Supplementary note: sequential substitutions in a nanobody modelled against a ribbon-helix-helix antitoxin protein

The target is a ribbon-helix-helix domain protein from Bacillota, the antitoxin component of a toxin-antitoxin system. Both sequences are numbered sequentially from their first residue.

Target sequence: MMEAIYTFNGKDITMNVCLQIRAVVNIIQEQLNLSFEDAMLEFYRSETYKTLQQTENALWAESPEFITDMFFAEREGREF

Starting nanobody: EVQLVESGGGLVQAGGSLRLSCVASGITGGLYHMAWYRQPPGNERDWVATILREQIFYADSVKGRFTVSRDNAKNTLYLQMNSLEPEDTATYYCWDVSRLIWGQGTLVTVSS

The predicted pose of the binder on its target:
């Protein structure tokens, strides 16, 4: 049996997290006019992405727009 | 500028209780998405609890012993720790998840 990559409260939420990652990267791609790969690299290096992967903090439960706004606030050095 | 300051740590005997406070300053949107973490001496940071609006989630190791609460009028997040064990010894940090801001921590030492 394959282990879940992401869990929360005893539940496998791998698909939820993966869908959030894709949704956020698509928004970044459009806003920065980047290829998908470059948008992924921008997101992967952020503390926002690292936070999204730590499922116990429940960031995955926010909207993709919320998470993307966090990313841009972090990138721009401004308060969210 | 948002700042988080924890307090209430100290030395307590096993079986005892402490209440930690995390006072936020510079906040304009409230304490809606916050977490408590702890770092035992010589170990990595461990998740303790998350508050997301009205929902509160706890690590299995603290369920039933620790309670998170919030006082919006004081911009303060609380961690009530009961039935403390030596394994709870750690520096405790509050974290504003959406703003990516950590407090400086407060040390809790539980002696047997």
């Amino acid at each position: 049996m394959m282990e879940a990559i992401y869990t929360f409260n005893g539940k496998d939420i791998t698909m939820n997290v993966c869908l959030q990652i894709r949704a956020v990267v698509n928004i970044i791609q459009e806003q920065l006019n980047l290829s998908f790969e470059d948008a992924m690299l921008e997101f992967y290096r952020s503390e926002t992405y690292k936070t999204l992967q730590q499922t116990e903090n429940a960031l995955w439960a926010e909207s993709p727009e919320f998470i993307t706004d966090m990313f841009f606030a972090e990138r721009e050095g401004r308060e969210f | 500028e948002v700042q988080l300051v924890e307090s209430g740590g100290g030395l307590v005997q096993a079986g005892g209780s402490l209440r930690l406070s995390c006072v936020a300053s510079g906040i304009t949107g409230g304490l809606y998405h916050m977490a408590w973490y702890r770092q035992p001496p010589g170990n990595e940071r461990d998740w303790v609890a998350t508050i997301l609006r009205e929902q509160i989630f706890y690590a299995d190791s603290v369920k039933g012993r620790f309670t998170v609460s919030r006082d919006n009028a004081k911009n303060t997040l609380y961690l009530q720790m009961n039935s403390l064990e030596p394994e709870d010894t750690a520096t405790y940090y509050c974290w504003d998840v959406s703003r990516l801001i950590w407090g400086q921590g407060t040390l809790v030492t539980v002696s047997s």

Every structure and every outcome described here is computed; nothing has been measured at the bench.

The first mutant combines L52V in CDR2 with S98Y in CDR3, and the calculation strongly disfavors it, so the starting design remains the running best. In that design, binder L52 only grazes target residues A58, A61 and E62, while binder S98 packs against F66 and F80 of the target. The model does not settle on a reliable placement for the double mutant, so there are no new contacts to interpret. Valine is smaller than leucine and tyrosine much larger than serine, but the result cannot be divided between the two.

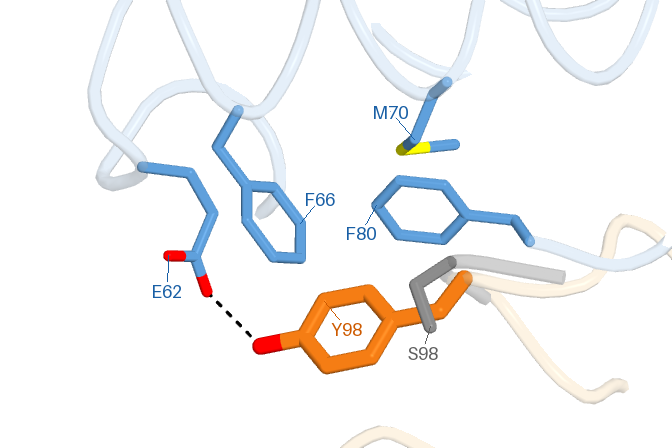
Close-up of S98Y, with the old side chain in gray, the new one in orange and target residues E62, F66, M70 and F80 in blue. In every panel, a dashed line is a polar contact in that particular model; the text goes by what most predictions agree on, which may be fewer bonds.

The second mutant carries a single CDR2 substitution, L52M, and it is a better predicted binder; M52 is carried forward. Where L52 made only marginal contact, M52 packs against target A61 and E62. Elsewhere, binder T28 gains hydrogen bonds to target E79 through both its backbone and its side chain, and H33 packs on A58. The backbone hydrogen bond from V2 to E79 and the salt bridge from R53 to E62 are lost. A plausible reason for the gain is that methionine's longer nonpolar side chain fills this spot more fully than leucine does.

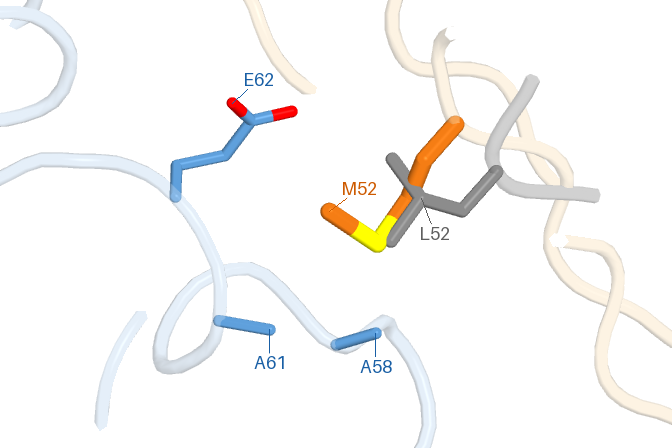
Close-up of L52M, with target residues A58, A61 and E62.

Next comes V97W in CDR3. The modelled interaction becomes much weaker, and V97 stays. This valine packs on target N57 in the running best, but the tryptophan version yields no dependable pose, so its contacts cannot be read. Since this is a lone substitution, the loss does belong to position 97. The likely problem is bulk: tryptophan is far larger than valine, and the site may have no room for it.

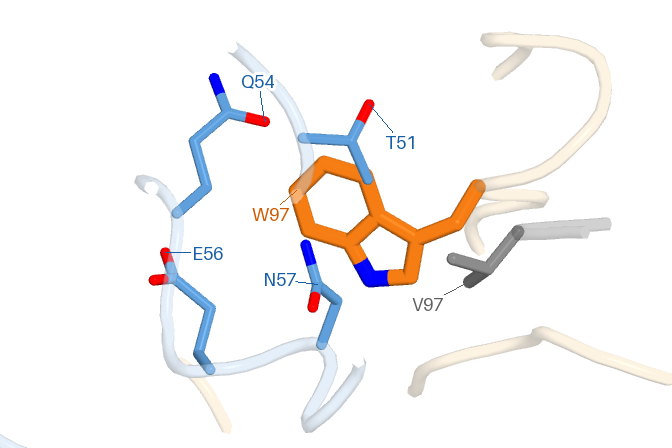
Close-up of V97W, with target residues T51, Q54, E56 and N57.

F57Y, in CDR2, leaves predicted binding essentially unchanged and is not carried forward. Binder F57 packs on target F8 and A58, and Y57 does the same. The two side chains are both aromatic and differ by one hydroxyl group, which probably explains why the calculation scarcely separates them.

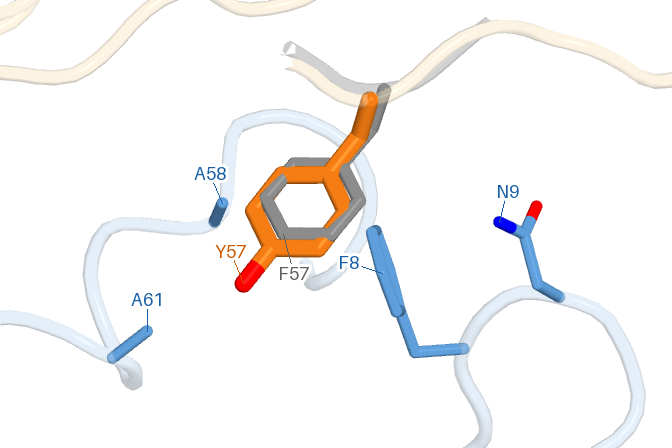
Close-up of F57Y, with target residues F8, N9, A58 and A61.

The mutant S98K + L100I changes two CDR3 positions, and its predicted effect is strongly negative; the running best stands. Lysine at 98 keeps the packing on target F66 but loses F80. At 100, leucine packs on T51, M70 and E74, whereas isoleucine packs on E47 and M70. The hydrogen bonds from binder T28 to E79 and from Y37 to E56 also disappear. A charged lysine is a doubtful partner for two phenylalanines, but the pair was modelled together, so neither substitution can be singled out.

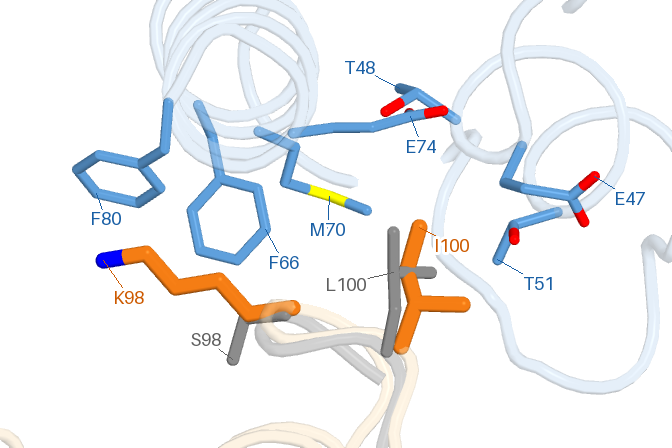
Close-up of S98K and L100I, with target residues E47, T48, T51, F66, M70, E74 and F80.

M52Y returns to the CDR2 position already changed once. It is a far poorer predicted binder, and M52 is retained. On contacts alone this is surprising: Y52 keeps the packing on target A61 and E62 and adds A58, V2 regains its backbone hydrogen bond to E79, H33 packs on L59, and R53 again forms a salt bridge with E62. Against that, the hydrogen bonds from T28 to E79 and from W47 to the backbone of E56 are lost. The contacts do not clearly account for so large a drop. The rigid, bulkier aromatic ring may simply suit this spot less well than a flexible methionine.

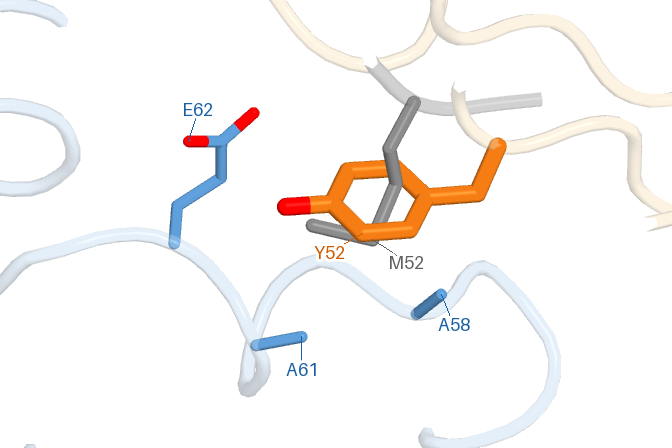
Close-up of M52Y, with target residues A58, A61 and E62.

With S98P in CDR3, the modelled interaction gets stronger, and P98 joins M52 in the running best. Serine and proline both pack on target F66 and F80, so the local contacts look alike. R53 regains its salt bridge with E62, while the hydrogen bonds from T28 to E79 and from Y37 to E56 are lost. One reading is that proline, being compact and less polar than serine, is better matched to the two phenylalanines.

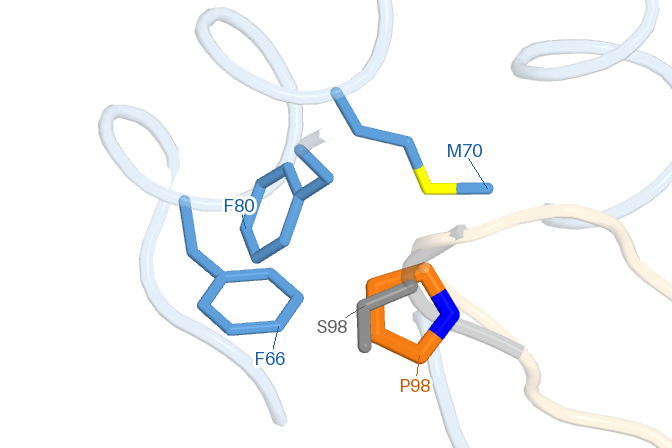
Close-up of S98P, with target residues F66, M70 and F80.

The mutant Y32W + L100E pairs a CDR1 substitution with one in CDR3. The calculation disfavors it by a wide margin, and neither change is kept. Y32 has no steady contact with the target beforehand, whereas L100 packs on E47, M70 and E74. No trustworthy pose emerges for the mutant. Glutamate at 100 would put a negative charge near two target glutamates, a likely source of repulsion, although the accompanying tryptophan prevents a firm assignment.

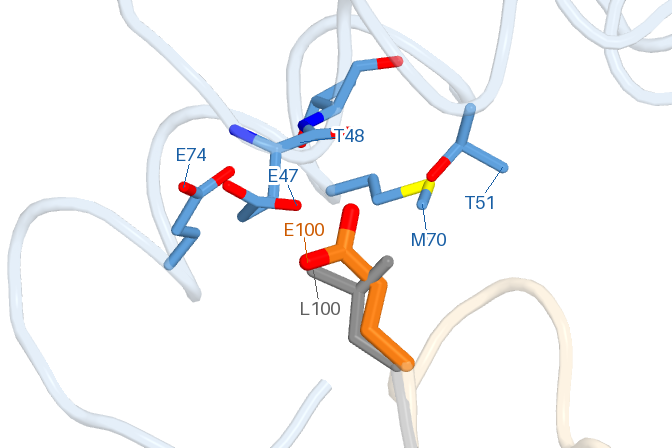
Close-up of L100E, laid onto the earlier design's pose, with target residues E47, T48, T51, M70 and E74.

F57I + P98Y alters CDR2 and CDR3 together. Predicted binding is much weaker, and F57 and P98 both remain. In the running best, F57 packs on target F8, and P98 on F66 and F80. The mutant's placement is too uncertain to supply replacement contacts. Isoleucine gives up the aromatic ring facing F8, and tyrosine is much bulkier than proline; either could contribute, and this mutant cannot say which does.

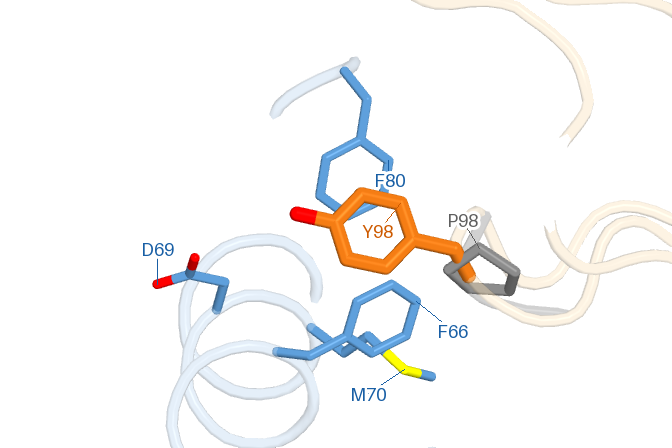
Close-up of P98Y, with target residues F66, D69, M70 and F80.

F57W + W95R, again one substitution in CDR2 and one in CDR3, is favored by the calculation, and both changes enter the running best. F57 packs on target F8 alone; W57 reaches F8, N9 and A58. At 95, tryptophan's packing on T51 and N57 gives way to arginine's hydrogen bonds to T51 and Q54. In addition, P98 now packs on M70, and L100 on T51. The larger aromatic surface at 57 and the polar pairing at 95 are both sensible gains, but their shares are not separated.

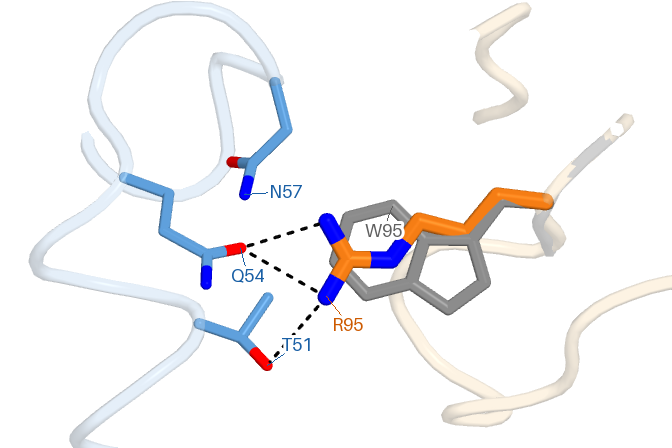
Close-up of W95R, with target residues T51, Q54 and N57.

R53L + L100F, in CDR2 and CDR3, is a far poorer predicted binder, and the running best is unchanged. Before the change, R53 forms a salt bridge with target E62, and L100 packs on E47, T51, M70 and E74. The mutant has no pose firm enough to show what replaces them. Leucine cannot supply arginine's positive charge opposite E62, which may matter, but the simultaneous change to a larger aromatic residue at 100 leaves the cause open.

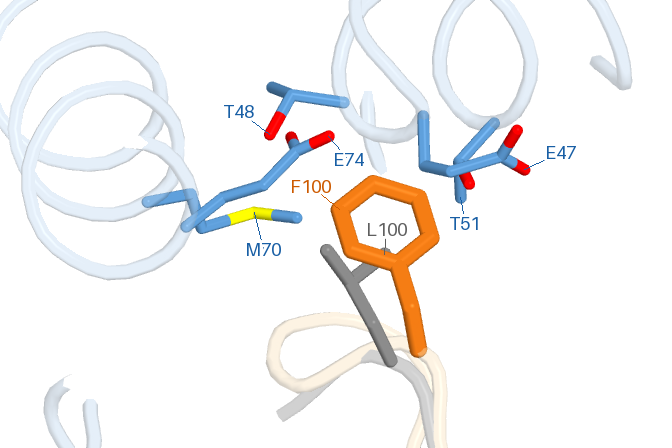
Close-up of L100F, laid onto the earlier design's pose, with target residues E47, T48, T51, M70 and E74.

In W57F + P98G, the first substitution restores the original CDR2 phenylalanine and the second strips the side chain from position 98 in CDR3. The predicted effect is strongly negative, and W57 and P98 are kept. F57 still packs on target F8 and A58 but loses N9. G98 merely skims M70 and F80, where P98 packs on F66, M70 and F80. The salt bridge from R53 to E62 goes as well, even as hydrogen bonds from T28 to E79 and from Y37 to E56 return. Reduced nonpolar contact at both positions fits the result, though their contributions remain joined.

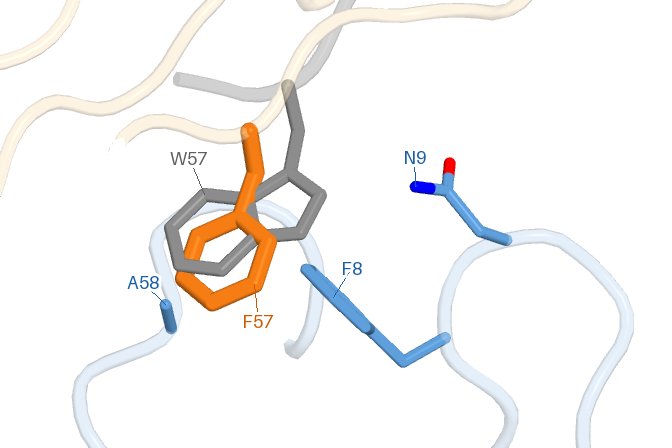
Close-up of W57F, with target residues F8, N9 and A58.

P98E tests CDR3 position 98 by itself. The modelled interaction becomes much weaker, and proline stays. E98 still packs on target F66 and F80 but loses M70, and it lies close to E62, which carries the same negative charge. H33 loses both its hydrogen bond to E62 and its packing there, and W47 loses its hydrogen bond to the backbone of E56; new packing of H33 on L59 and M52 on A58 does not compensate. Repulsion between the two glutamates is the probable cause.

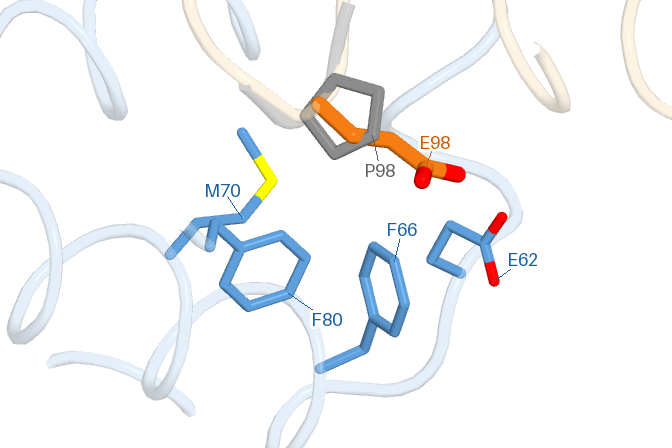
Close-up of P98E, with target residues E62, F66, M70 and F80.

W57F + V97K changes CDR2 and CDR3 at once, and the calculation strongly disfavors the pair; W57 and V97 are retained. W57 packs on target F8, N9 and A58, and V97 on N57. With both replaced, the model gives no pose that can be relied on. Lysine is longer than valine and charged, so it may be a poor substitute in this small nonpolar role, but the loss of tryptophan at 57 could contribute too.

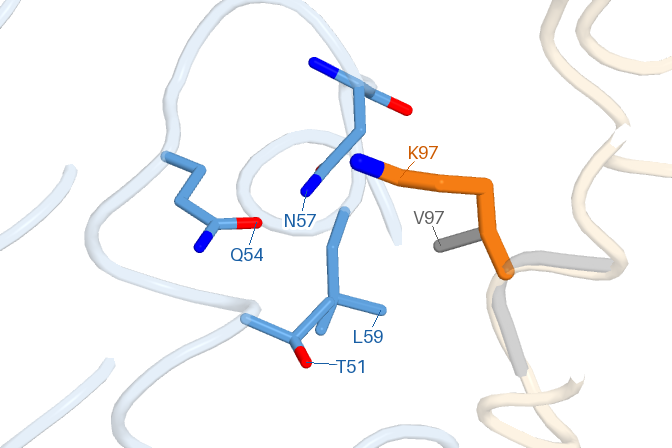
Close-up of V97K, laid onto the earlier design's pose, with target residues T51, Q54, N57 and L59.

R53V, a single CDR2 substitution, makes predicted binding far weaker, so R53 stays. Arginine forms a salt bridge with target E62, and valine finds no steady contact with the target at all. The simplest inference is that this position benefits from a positive charge near E62, which valine lacks.

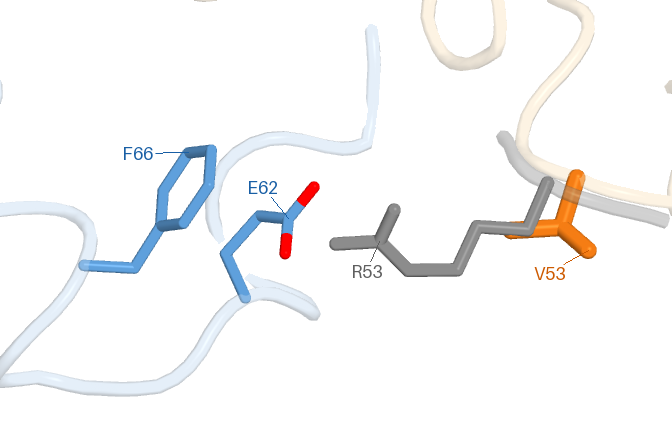
Close-up of R53V, with target residues E62 and F66.

R53K, at the same position, comes out level with the running best and is not adopted. Like valine, K53 shows no steady contact with the target, and the salt bridge to E62 is absent from the model. Unlike valine, it keeps the positive charge. That suggests the charge itself may matter more than a well-formed salt bridge.

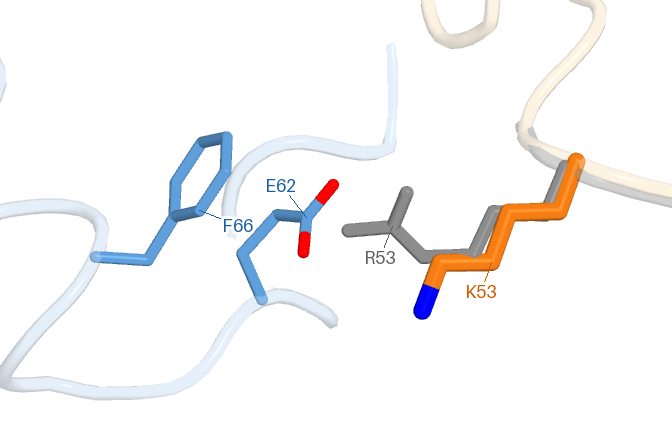
Close-up of R53K, with target residues E62 and F66.

The overall best design is therefore the starting nanobody with L52M + F57W + W95R + S98P, first reached with the F57W + W95R mutant. It is a far better predicted binder than the start, and its modelled interface is confident.

Final nanobody: EVQLVESGGGLVQAGGSLRLSCVASGITGGLYHMAWYRQPPGNERDWVATIMREQIWYADSVKGRFTVSRDNAKNTLYLQMNSLEPEDTATYYCRDVPRLIWGQGTLVTVSS

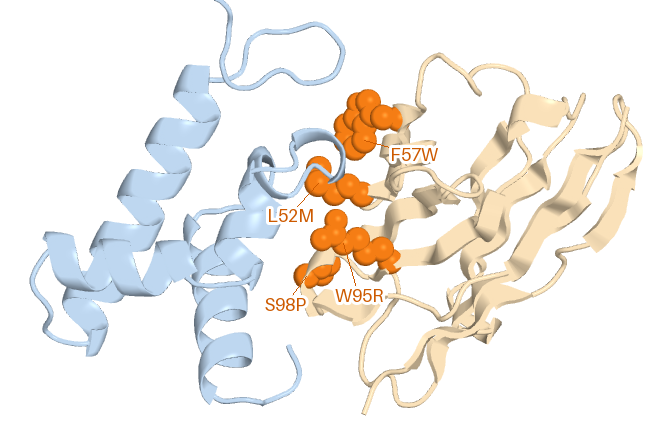
The whole final complex, with the target in pale blue, the binder in pale orange and the side chains that differ from the start as orange spheres.

Taken together, the predictions favor a binder that matches nonpolar and aromatic patches on this target while respecting its many glutamates. Position 98, facing F66, M70 and F80, favors a compact nonpolar residue: proline improves on serine, and glutamate alone is strongly disfavored. Tyrosine, lysine and glycine also appear only in poorer mutants, each alongside another change. Position 52, against A61 and E62, favors the flexible methionine over leucine and, by a wide margin, over tyrosine, even though tyrosine makes more contacts.

Position 53 appears to need a positive charge near E62, since arginine and lysine rank alike and valine falls far behind. Position 97, beside N57, favors small valine over tryptophan; lysine there was modelled only in a pair.

Other lessons are less certain. Position 57, near F8, N9 and A58, seems to want an aromatic side chain. Phenylalanine and tyrosine are equivalent, and tryptophan arrives in a favored pair, but its own benefit is never isolated. The same holds for arginine at 95, which hydrogen-bonds to T51 and Q54. Leucine at 100 packs among E47, T51, M70 and E74, and isoleucine, glutamate and phenylalanine all fail to improve on it, though always with a second substitution present. Unchanged H33, W47 and T50 complete the modelled interface through hydrogen bonds and packing around E56, N57 and E62.

The predictions advise against placing negative charge near E62, and against adding bulk at 52 or 97. They also caution against counting contacts as a guide to binding, because a mutant can gain several and still rank far lower.